# Reading a Binder Interface on a Bacterial DUF1499 Domain, Edit by Edit

The target is a DUF1499 domain-containing protein from bacteria.

Target sequence: MTARTLAPCPSSPNCVSTQAADERHAIAPFRYRTSKAEARELLKTVVCSLPRAQLVEEDESYLHYEFTSLLLRFVDDVEFLLDDETKTVHFRSASRTGYGDFGVNRKRMEEIRALAEGKL

Starting binder, the first incumbent: SKQLIKEVYKFIVENKDKLVEIVKEAAKKEGKDPEKVMKAVKEHPKFREIKSMLLKIFAKTPDTPEIKKAKKELFLDFLKLVDLIIVEVINQ

Backbone model:
Amino acid sequence: MTARTLAPCPSSPNCVSTQAADERHAIAPFRYRTSKAEARELLKTVVCSLPRAQLVEEDESYLHYEFTSLLLRFVDDVEFLLDDETKTVHFRSASRTGYGDFGVNRKRMEEIRALAEGKL
Amino acid sequence: SKQLIKEVYKFIVENKDKLVEIVKEAAKKEGKDPEKVMKAVKEHPKFREIKSMLLKIFAKTPDTPEIKKAKKELFLDFLKLVDLIIVEVINQ
């Protein structure tokens, strides 16, 4: 059985990850106080409130969303991985194409953090 | 170099009308003046900035595989910026 992991960010700056060490890609994880199942469902509720998000895969500890831009349909992948031993939501938000992202991946994850604040 | 610059210019010209139509249709759906929205997009500082960078990068020669990849990535970034600017302008 292979445990699910988040891929490292590429060298391009169009990726943020809670597991990245460098300042360009690094972002703080979320913490939760609830059960893993409750935290996963809260994240789904929060992400559902955001425009153009599509759940494409999930399991007990994992969520994968695709976010699509309004007009030209560029895709960013957002993955959450819940670690129940540390009560931590690890995540990665990354663009599929191009070099930069104009801060969109970081802004999205901070928006999700704000919406989830006090509820995890 | 000269041939590559002509190809980039041709591509921009050929896709300009498609982008204009996309912007104007989006503006109409949101009840906004299509010409005013299009003007705001063209005059947006980030649009002007990346357009300038695009032209500079595409002038570089020769086209090694690395340079071709960088040009493609920069062009995709330009298109992403256009998408973001349109959303910003429409939501104002």

Every structure and outcome below is a prediction model's computed view of the interface, not a laboratory measurement.

## Helix 4 beside the Thr97 to Gly100 loop

Trial 1 makes three edits to the binder's helix 4: Leu76 to Ile, Lys80 to Leu and Asp83 to Met. The predicted binding outcome, with the incumbent as the point of comparison, is a large loss, so the starting design stays. Before the edits, Leu76 touches target Gly98. Lys80 lies against target Phe74 and hydrogen-bonds to the backbone of Thr97 and Gly100, while Asp83 hydrogen-bonds to Ser69 and to the backbone of Leu71 and Leu72. The variant yields no trustworthy placement, so its new contacts cannot be read. A likely factor is that Leu and Met cannot replace the charged, hydrogen-bonding groups of Lys and Asp.

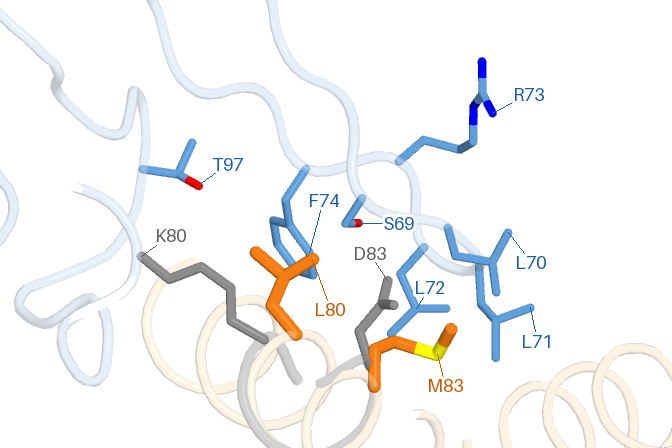
Binder edits Asp83 to Met and Lys80 to Leu near target Ser69, Leu71, Leu72, Phe74 and Thr97, with the old side chains gray, the new ones orange and the target's residues blue. Throughout, dashed lines are the polar contacts of just the one model drawn; the text counts only contacts that most of the models share.

Trial 2 changes Asp17 to Pro on helix 1, and Glu73 to Asp and Lys80 to Thr on helix 4. Binding-wise, this variant is predicted to be greatly improved, and it becomes the incumbent. Position 17 has no lasting target contact before or after. Glu73 only touches target Gly98; Asp73 also reaches Tyr99 and hydrogen-bonds to the backbone of Gly98. Thr80 gives up Lys80's backbone hydrogen bonds but touches Phe74 and Phe102. Elsewhere, binder Ile5 meets Tyr99, and Tyr9 gains contact with Phe102 and a hydrogen bond to the Gly100 backbone. The shorter acid may fit this loop better, though the three edits cannot be separated.

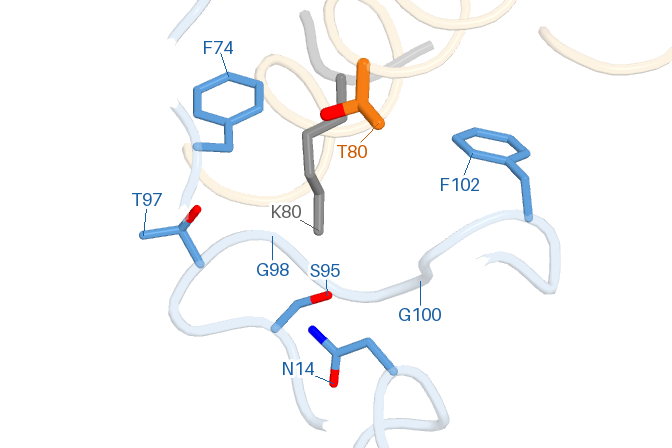
Binder edit Lys80 to Thr near target Phe74, Thr97, Gly100 and Phe102.

Trial 3 changes Ile12 to Glu on helix 1 and Val87 to Ala on helix 4. Predicted affinity after these edits stands far below that of the incumbent, which is kept. Ile12 had rested on target Phe102 and Val87 on target Leu70. The prediction no longer commits to a binding position, so what replaces those contacts is unknown. Placing a charged Glu where Ile met an aromatic ring is a plausible cause, but the smaller Ala87 may contribute too.

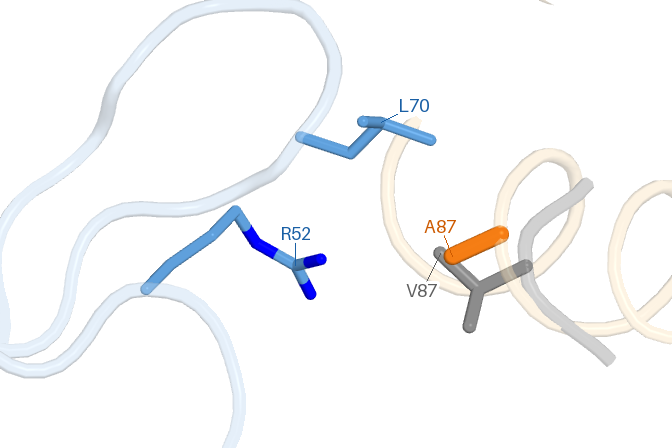
Binder edit Val87 to Ala near target Arg52 and Leu70.

Trial 4 changes Ile5 to Val, Thr80 to Lys and Ile90 to Val. The predicted binding outcome, against the incumbent, is a gain, and all three edits are carried forward. Val5 still touches target Tyr99, and position 90 had only a marginal contact with Leu70 to lose. The clearest change is at position 80: Lys keeps contact with Phe74 and regains hydrogen bonds to the backbone of Thr97 and Gly100. Binder Met38 also meets Leu72, while Asp73 loses its hydrogen bond to Gly98. Lys80's longer, charged side chain probably helps, although the other two edits came with it.

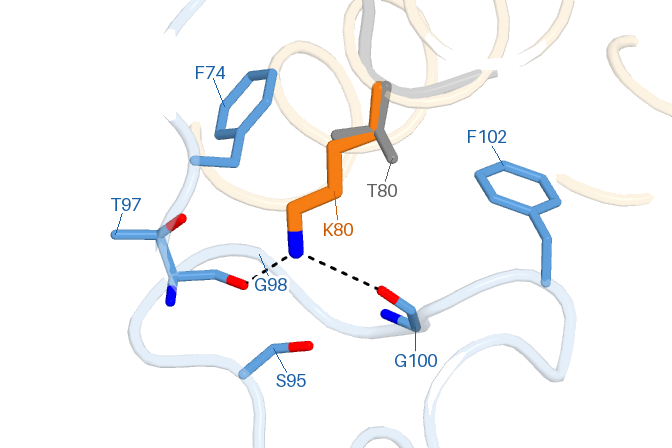
Binder edit Thr80 to Lys near target Phe74, Thr97, Gly100 and Phe102.

## Tyr9 and the acidic positions of helix 4

Trial 5 changes Tyr9 to Lys and Lys16 to Leu on helix 1, and Asp83 to Glu on helix 4. Binding-wise, the variant is predicted to be severely impaired, and the incumbent stays. The whole binder shifts. Tyr9 had met target Phe102, whereas Lys9 lies against Leu71. Asp83 had bonded to Ser69 and to the backbone of Leu71 and Leu72; Glu83 instead hydrogen-bonds to the backbone of Tyr99 and Gly100. Position 16 touches nothing lasting in either pose. Losing an aromatic residue beside Phe102 may unsettle the original placement, but this trial alone cannot single out that edit.

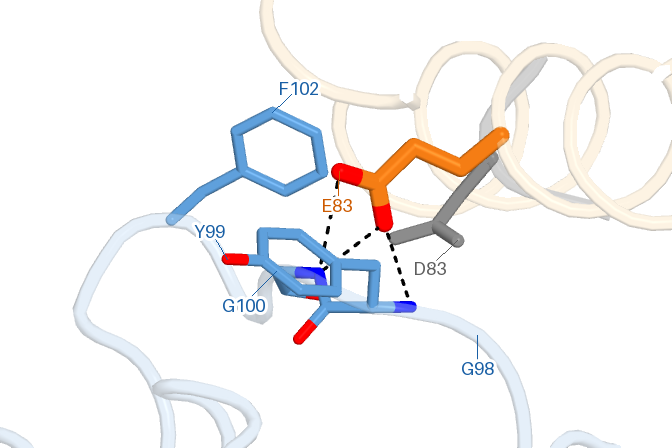
Binder edit Asp83 to Glu near target Gly98, Tyr99, Gly100 and Phe102, with the old binder laid onto the new pose.

Trial 6 changes Val5 to Ile, Asp73 to Ser and Asp77 to Tyr. Predicted affinity after these edits stands far below that of the incumbent, which remains in place. Ile5 keeps its contact with target Tyr99. Ser73 hydrogen-bonds to the Tyr99 backbone, and the binder's own backbone there bonds to it as well. Asp77 had touched Gly98, Tyr99, Gly100 and Phe102 while hydrogen-bonding to the backbone of Tyr99 and Gly100. Tyr77 still touches the last three residues but makes neither hydrogen bond, and Tyr9 leaves Phe102. Tyr is bulkier than Asp and lacks its charge, which may explain part of the loss.

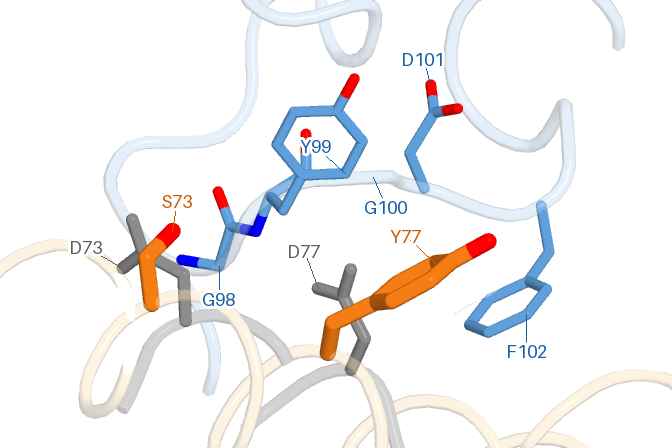
Binder edits Asp77 to Tyr and Asp73 to Ser near target Gly98, Tyr99, Gly100 and Phe102.

Trial 7 changes Asp73 to Asn and Asp77 to Ile. The predicted binding outcome, against the incumbent, is a large loss, and neither edit is kept. In the incumbent, Asp73 touches target Gly98 and Tyr99, and Asp77 supplies the hydrogen bonds to the Tyr99 and Gly100 backbone. No dependable pose emerges for the variant. Ile has no polar group with which to replace Asp77's hydrogen bonds, a reasonable suspicion that the accompanying Asn73 keeps from being a conclusion.

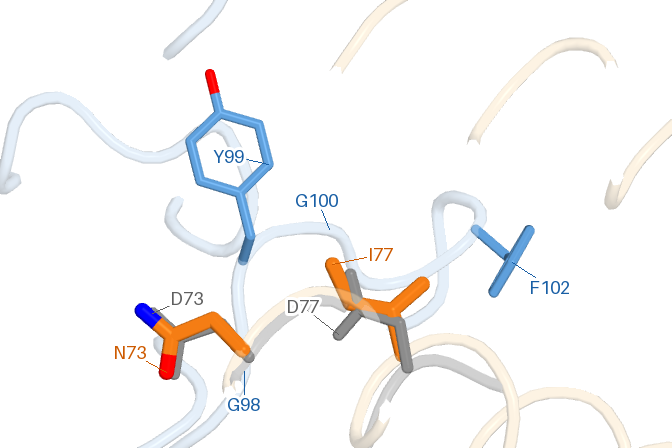
Binder edits Asp77 to Ile and Asp73 to Asn near target Gly98, Tyr99, Gly100 and Phe102.

## Lys80, helix 2 and the leucine loop

Trial 8 changes Leu76 to Met, Lys80 to Tyr and Val87 to Ile, all on helix 4. Binding-wise, the variant is predicted to be impaired, and the incumbent holds. Met76 still meets target Phe74, and Ile87 still meets Leu70. Tyr80 gathers more neighbors, touching Phe74, Asp101, Phe102 and Val104, but loses Lys80's hydrogen bonds to the backbone of Thr97 and Gly100. Those missing polar contacts may outweigh the broader aromatic ones.

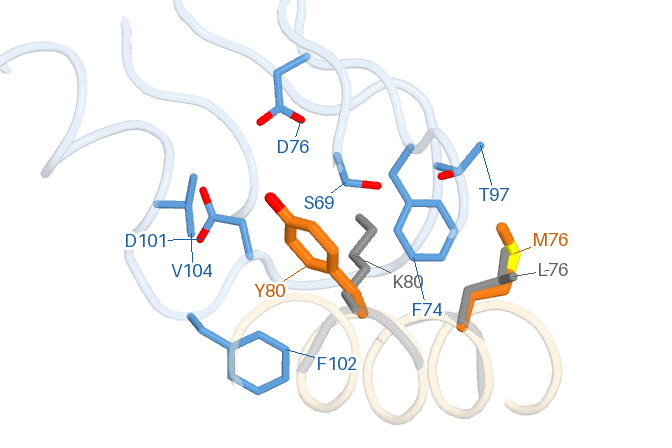
Binder edits Lys80 to Tyr and Leu76 to Met near target Phe74, Thr97, Asp101, Phe102 and Val104.

Trial 9 changes Pro34 to Asp on helix 2, and Asp77 to Ser and Lys80 to Tyr on helix 4. Predicted affinity after these edits stands far below that of the incumbent, which is retained. Asp34 remains beside target Leu70 and Leu71. Ser77 keeps the hydrogen bonds to the Tyr99 and Gly100 backbone but touches only Phe102 alongside them. Tyr80 rests on Phe74 and Asp101 and hydrogen-bonds to target Asp76, again without Lys80's backbone bonds. Binder Leu79 leaves Leu72, and Leu84 leaves Phe102. A charged Asp beside two leucines is a poor chemical match and may add to the loss.

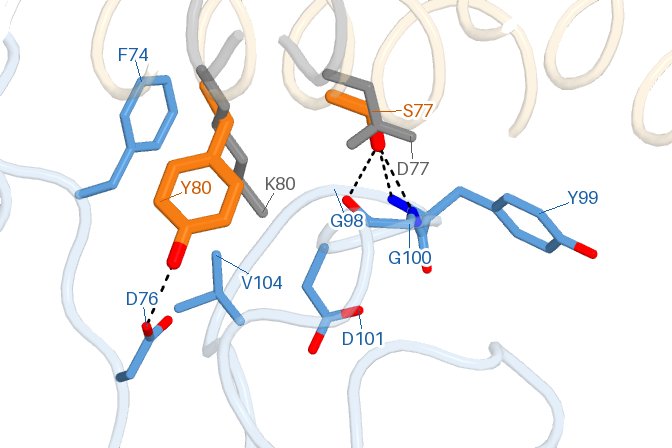
Binder edits Lys80 to Tyr and Asp77 to Ser near target Phe74, Asp76, Gly98, Tyr99, Gly100 and Asp101.

Trial 10 changes Met38 to Phe, Asp77 to Asn and Asp83 to Glu. The predicted binding outcome, against the incumbent, is a loss, so the edits are dropped. Phe38 keeps Met38's contacts with target Leu71 and Leu72. Asn77 retains both backbone hydrogen bonds but no longer touches Gly98. Glu83 keeps its bond to Ser69 and adds the Leu70 backbone to those of Leu71 and Leu72. Lys80 exchanges a hydrogen bond to the Gly100 backbone for one to Ser95. These modest shifts do not clearly explain the result.

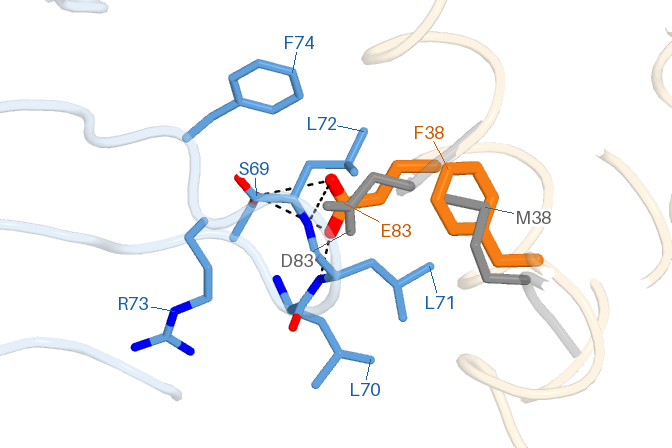
Binder edits Asp83 to Glu and Met38 to Phe near target Ser69, Leu70, Leu71 and Leu72.

Trial 11 changes Pro34 to Trp, Lys80 to His and Val87 to Asp. Binding-wise, the variant is predicted to be essentially unchanged, and the incumbent stays in place. Trp34 keeps Pro34's contacts with target Leu70 and Leu71. His80 still meets Phe74 but loses both backbone hydrogen bonds. Asp87 remains against Leu70 and forms a salt bridge with target Arg52. Met38 and Leu79 both come away from Leu72. The new pairing of opposite charges may offset the lost contacts.

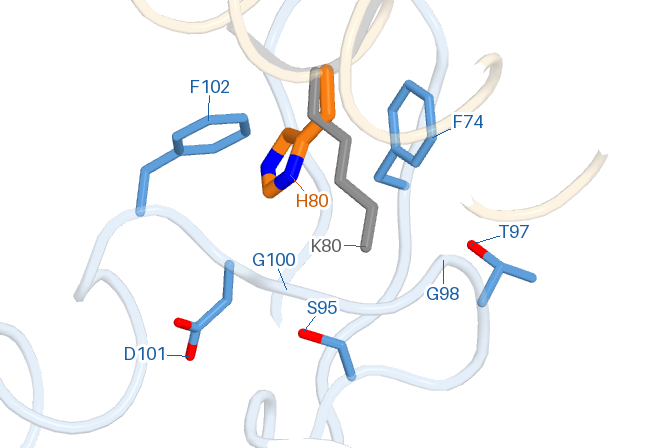
Binder edit Lys80 to His near target Phe74, Thr97, Gly100 and Phe102.

Trial 12 changes Glu35 to Ala, Leu81 to Trp and Val87 to Leu. Predicted affinity after these edits stands below that of the incumbent, which is kept. Ala35 has the same marginal contact with target Leu71 as Glu35. Trp81 still meets Phe102, and Leu87 still meets Leu70. The one listed loss is Lys80's hydrogen bond to the Gly100 backbone. Trp's extra bulk at position 81 might disturb its surroundings, but the contacts do not settle the matter.

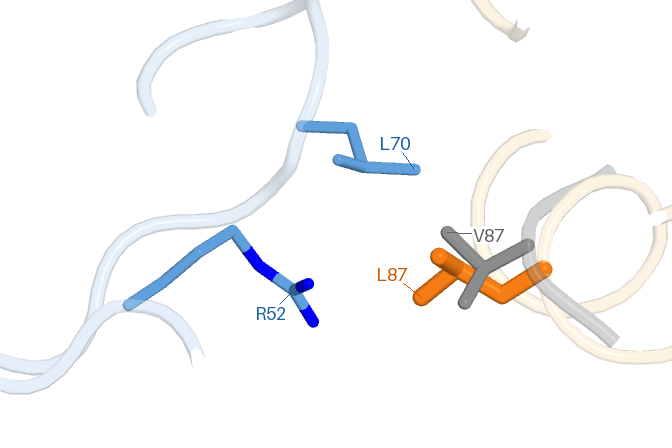
Binder edit Val87 to Leu near target Arg52 and Leu70.

## Position 83 and its surroundings

Trial 13 changes Lys68 to Leu and Asp83 to Glu. The predicted binding outcome, against the incumbent, is a large loss, and both edits are set aside. Position 68 has no lasting target contact with either residue. Glu83 looks well placed, bonding to target Ser69 and to the backbone of Leu70, Leu71 and Leu72. Elsewhere, however, Val5 leaves Tyr99, Tyr9 leaves Phe102 and Pro34 leaves Leu70. Those losses fit a weaker predicted interface, but the contacts do not show which edit causes them.

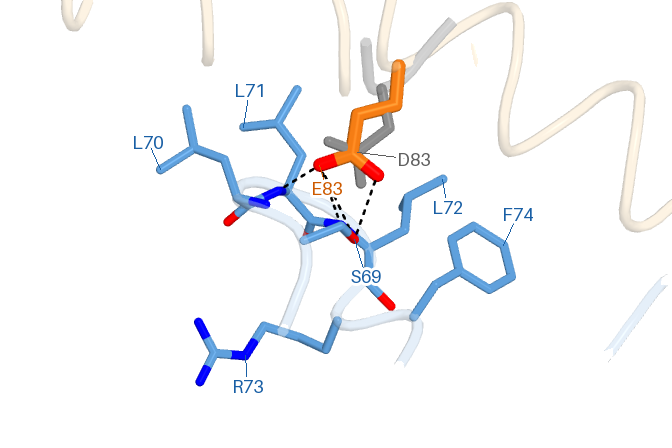
Binder edit Asp83 to Glu near target Ser69, Leu70, Leu71 and Leu72.

Trial 14 changes Met38 to Leu, Asp77 to Tyr and Val87 to Leu. Binding-wise, the variant is predicted to be severely impaired, leaving the incumbent as it was. Met38 had covered target Leu71 and Leu72, Val87 had met Leu70, and Asp77 had held the backbone of Tyr99 and Gly100. The new pose is too uncertain to interpret. As in trial 6, Tyr77 lacks Asp's negative charge, which may matter, though its companions could share the blame.

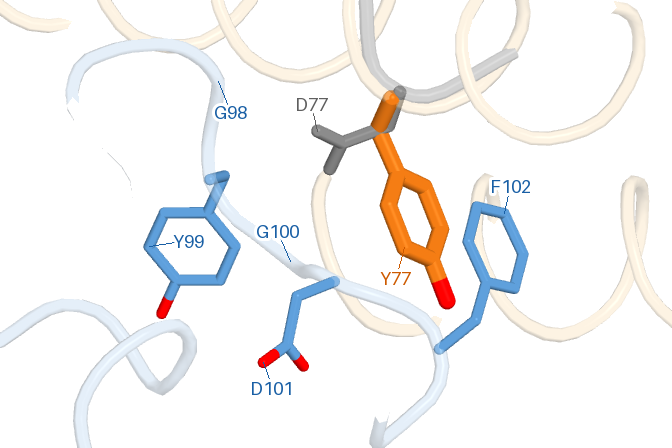
Binder edit Asp77 to Tyr near target Gly98, Tyr99, Gly100 and Phe102.

Trial 15 changes Lys16 to Leu and Asp83 to Glu. Predicted affinity after these edits stands above that of the incumbent, and this variant takes its place. Leu16, like Lys16, has no lasting target contact. Glu83 keeps the hydrogen bonds to target Ser69 and the backbone of Leu71 and Leu72, adds the Leu70 backbone, and still touches Leu71. Asp73 regains its hydrogen bond to the Gly98 backbone, while Leu79 slips from Leu72. Glu's longer acidic side chain may suit this loop. Trial 5 contained the same pair plus Tyr9 to Lys, on the same incumbent, so the comparison isolates that third edit as harmful in the predictions.

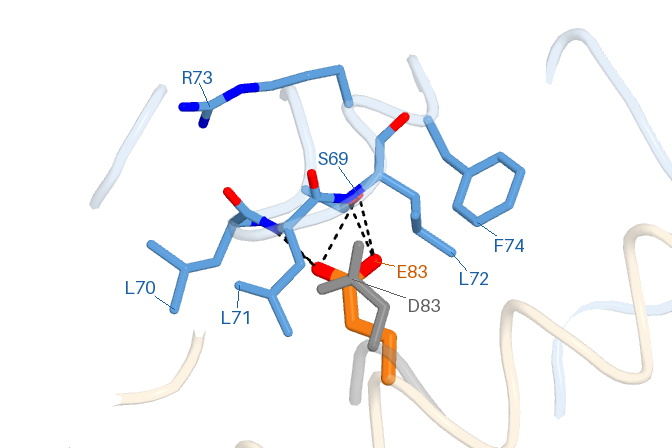
Binder edit Asp83 to Glu near target Ser69, Leu70, Leu71 and Leu72.

Trial 16 changes Lys51 to Phe, Asp63 to Asn and Glu83 to Asn. The predicted binding outcome, against the incumbent, is a large loss, so none of the three is adopted. Positions 51 and 63 make no lasting contact before or after. Glu83 had bonded across target Ser69 to Leu72; in a displaced pose, Asn83 bonds to the Gly100 backbone and touches Phe102. Asn is shorter than Glu and uncharged, so it may not hold the original position.

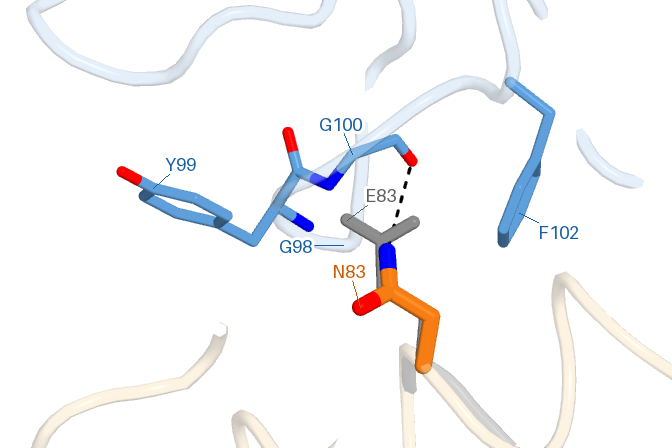
Binder edit Glu83 to Asn near target Gly98, Tyr99, Gly100 and Phe102, with the old binder laid onto the new pose.

Trial 17 changes Tyr9 to His, Asp73 to Glu and Glu83 to Gln. Binding-wise, the variant is predicted to be severely impaired, and the incumbent remains. The binder again moves. His9 lies against target Leu71 instead of Phe102. Glu73 leaves Gly98 and Tyr99 for a salt bridge with Arg52 and contact with Leu70. Gln83 bonds to the Gly100 backbone rather than to the Ser69 to Leu72 stretch. Gln is close to Glu in size but has no charge, so lost charge may contribute, together with the other edits.

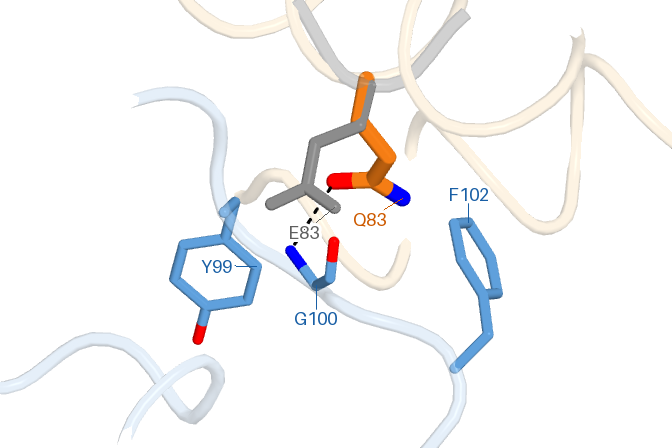
Binder edit Glu83 to Gln near target Tyr99, Gly100 and Phe102, with the old binder laid onto the new pose.

## The hydrophobic face of helix 4

Trial 18 changes Leu79 to Gln, Leu81 to Ile and Ile86 to Leu. Predicted affinity after these edits stands far below that of the incumbent, which is unchanged. Leu79 had made only slight contact with target Leu72 and Phe74, Leu81 had met Phe102, and Ile86 had met Leu71. In the shifted pose, Gln79 touches Phe102, Ile81 touches Leu72, and Leu86 has no lasting partner. Polar Gln in a hydrophobic setting is one plausible cause, but the edits cannot be told apart.

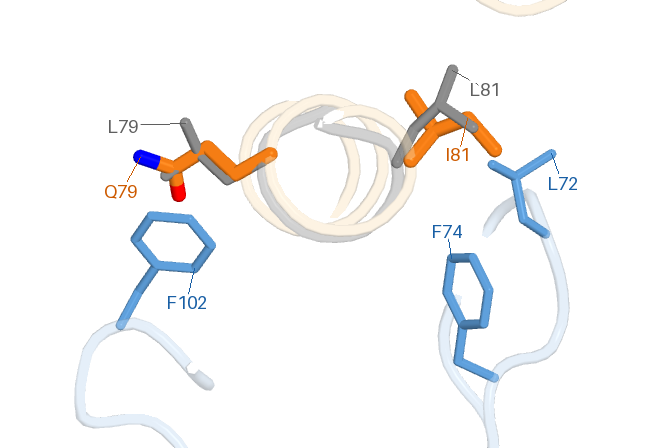
Binder edits Leu81 to Ile and Leu79 to Gln near target Leu72, Phe74 and Phe102, with the old binder laid onto the new pose.

Trial 19 changes Tyr9 to Val and Leu76 to Phe. The predicted binding outcome, against the incumbent, is a large loss, and the incumbent stands. Tyr9 had met target Phe102, and Leu76 had met Phe74 and Thr97. The variant gives no reliable pose in which to trace either residue. Val removes Tyr's aromatic ring, while Phe adds bulk at position 76; either change could matter.

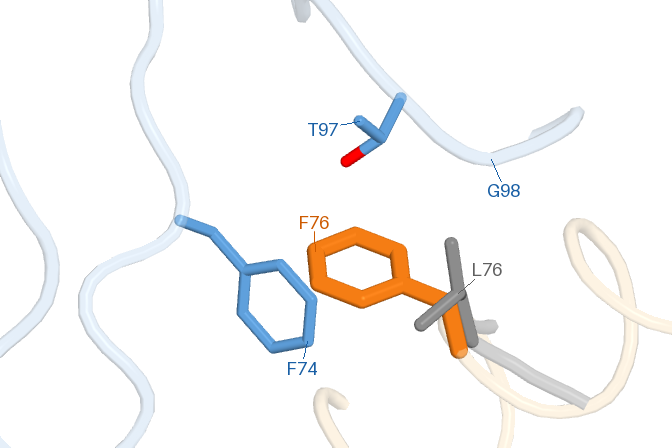
Binder edit Leu76 to Phe near target Phe74, Thr97 and Gly98, with the variant laid onto the earlier design's pose.

The best design overall is the one from trial 15, predicted to bind far better than the starting design. It differs from the start by Ile5 to Val, Lys16 to Leu, Asp17 to Pro, Glu73 to Asp, Asp83 to Glu and Ile90 to Val.

Final binder: SKQLVKEVYKFIVENLPKLVEIVKEAAKKEGKDPEKVMKAVKEHPKFREIKSMLLKIFAKTPDTPEIKKAKKDLFLDFLKLVELIIVEVVNQ

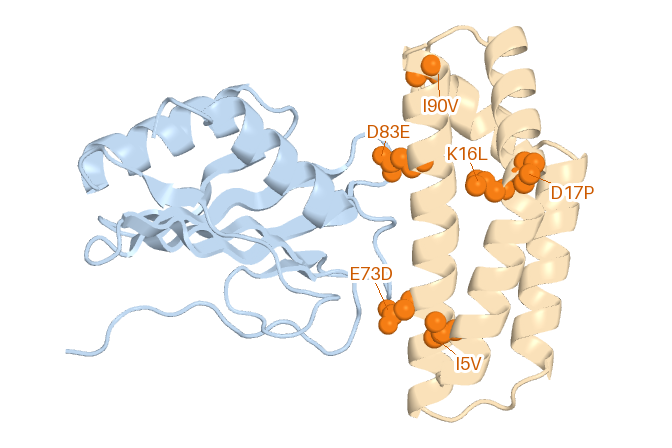
The whole final complex, with the target pale blue, the binder pale orange and the side chains that differ from the start shown as orange spheres.

## What this target wants from a binder

The predictions favor a binder whose helix 4 offers acids to two target loops and hydrophobic side chains to the surfaces between them. At position 77, Asp serves the Tyr99 and Gly100 backbone; Tyr, Ile, Ser and Asn all appear only in losing sets, even though Ser and Asn keep the hydrogen bonds. At position 73, Asp accompanies the gains, while Ser, Asn and a return to Glu accompany losses. At position 83, an acid is favored for Ser69 and the leucine-loop backbone. Glu is in the best design, but it also appears in losing sets, so its advantage over Asp remains unproven. Met, Asn and Gln there all coincide with large losses.

Position 9 carries the firmest lesson: keep Tyr beside Phe102. Lys is isolated as harmful, and His and Val also appear in large losses. At position 80, Lys is a sound choice for reaching Phe74 and nearby backbone. Leu and Tyr coincide with losses, but Thr came with a gain and His with a tie, so Lys is not strictly required.

Hydrophobic residues suit positions 76, 81, 84 and 86, facing Phe74, Phe102, Val104 and Leu71, but hydrophobicity alone is not enough: replacing Leu76 with Ile, Met or Phe, or Leu81 with Trp or Ile, never accompanied a gain. On helix 2, Pro34 and Met38 cover the leucine loop; Trp34 was tolerated in a tied set, while Asp34 was in a large loss. The predictions therefore advise against trading the key acids for neutral residues, placing charge against Phe102, or judging an edit by its number of neighbors alone.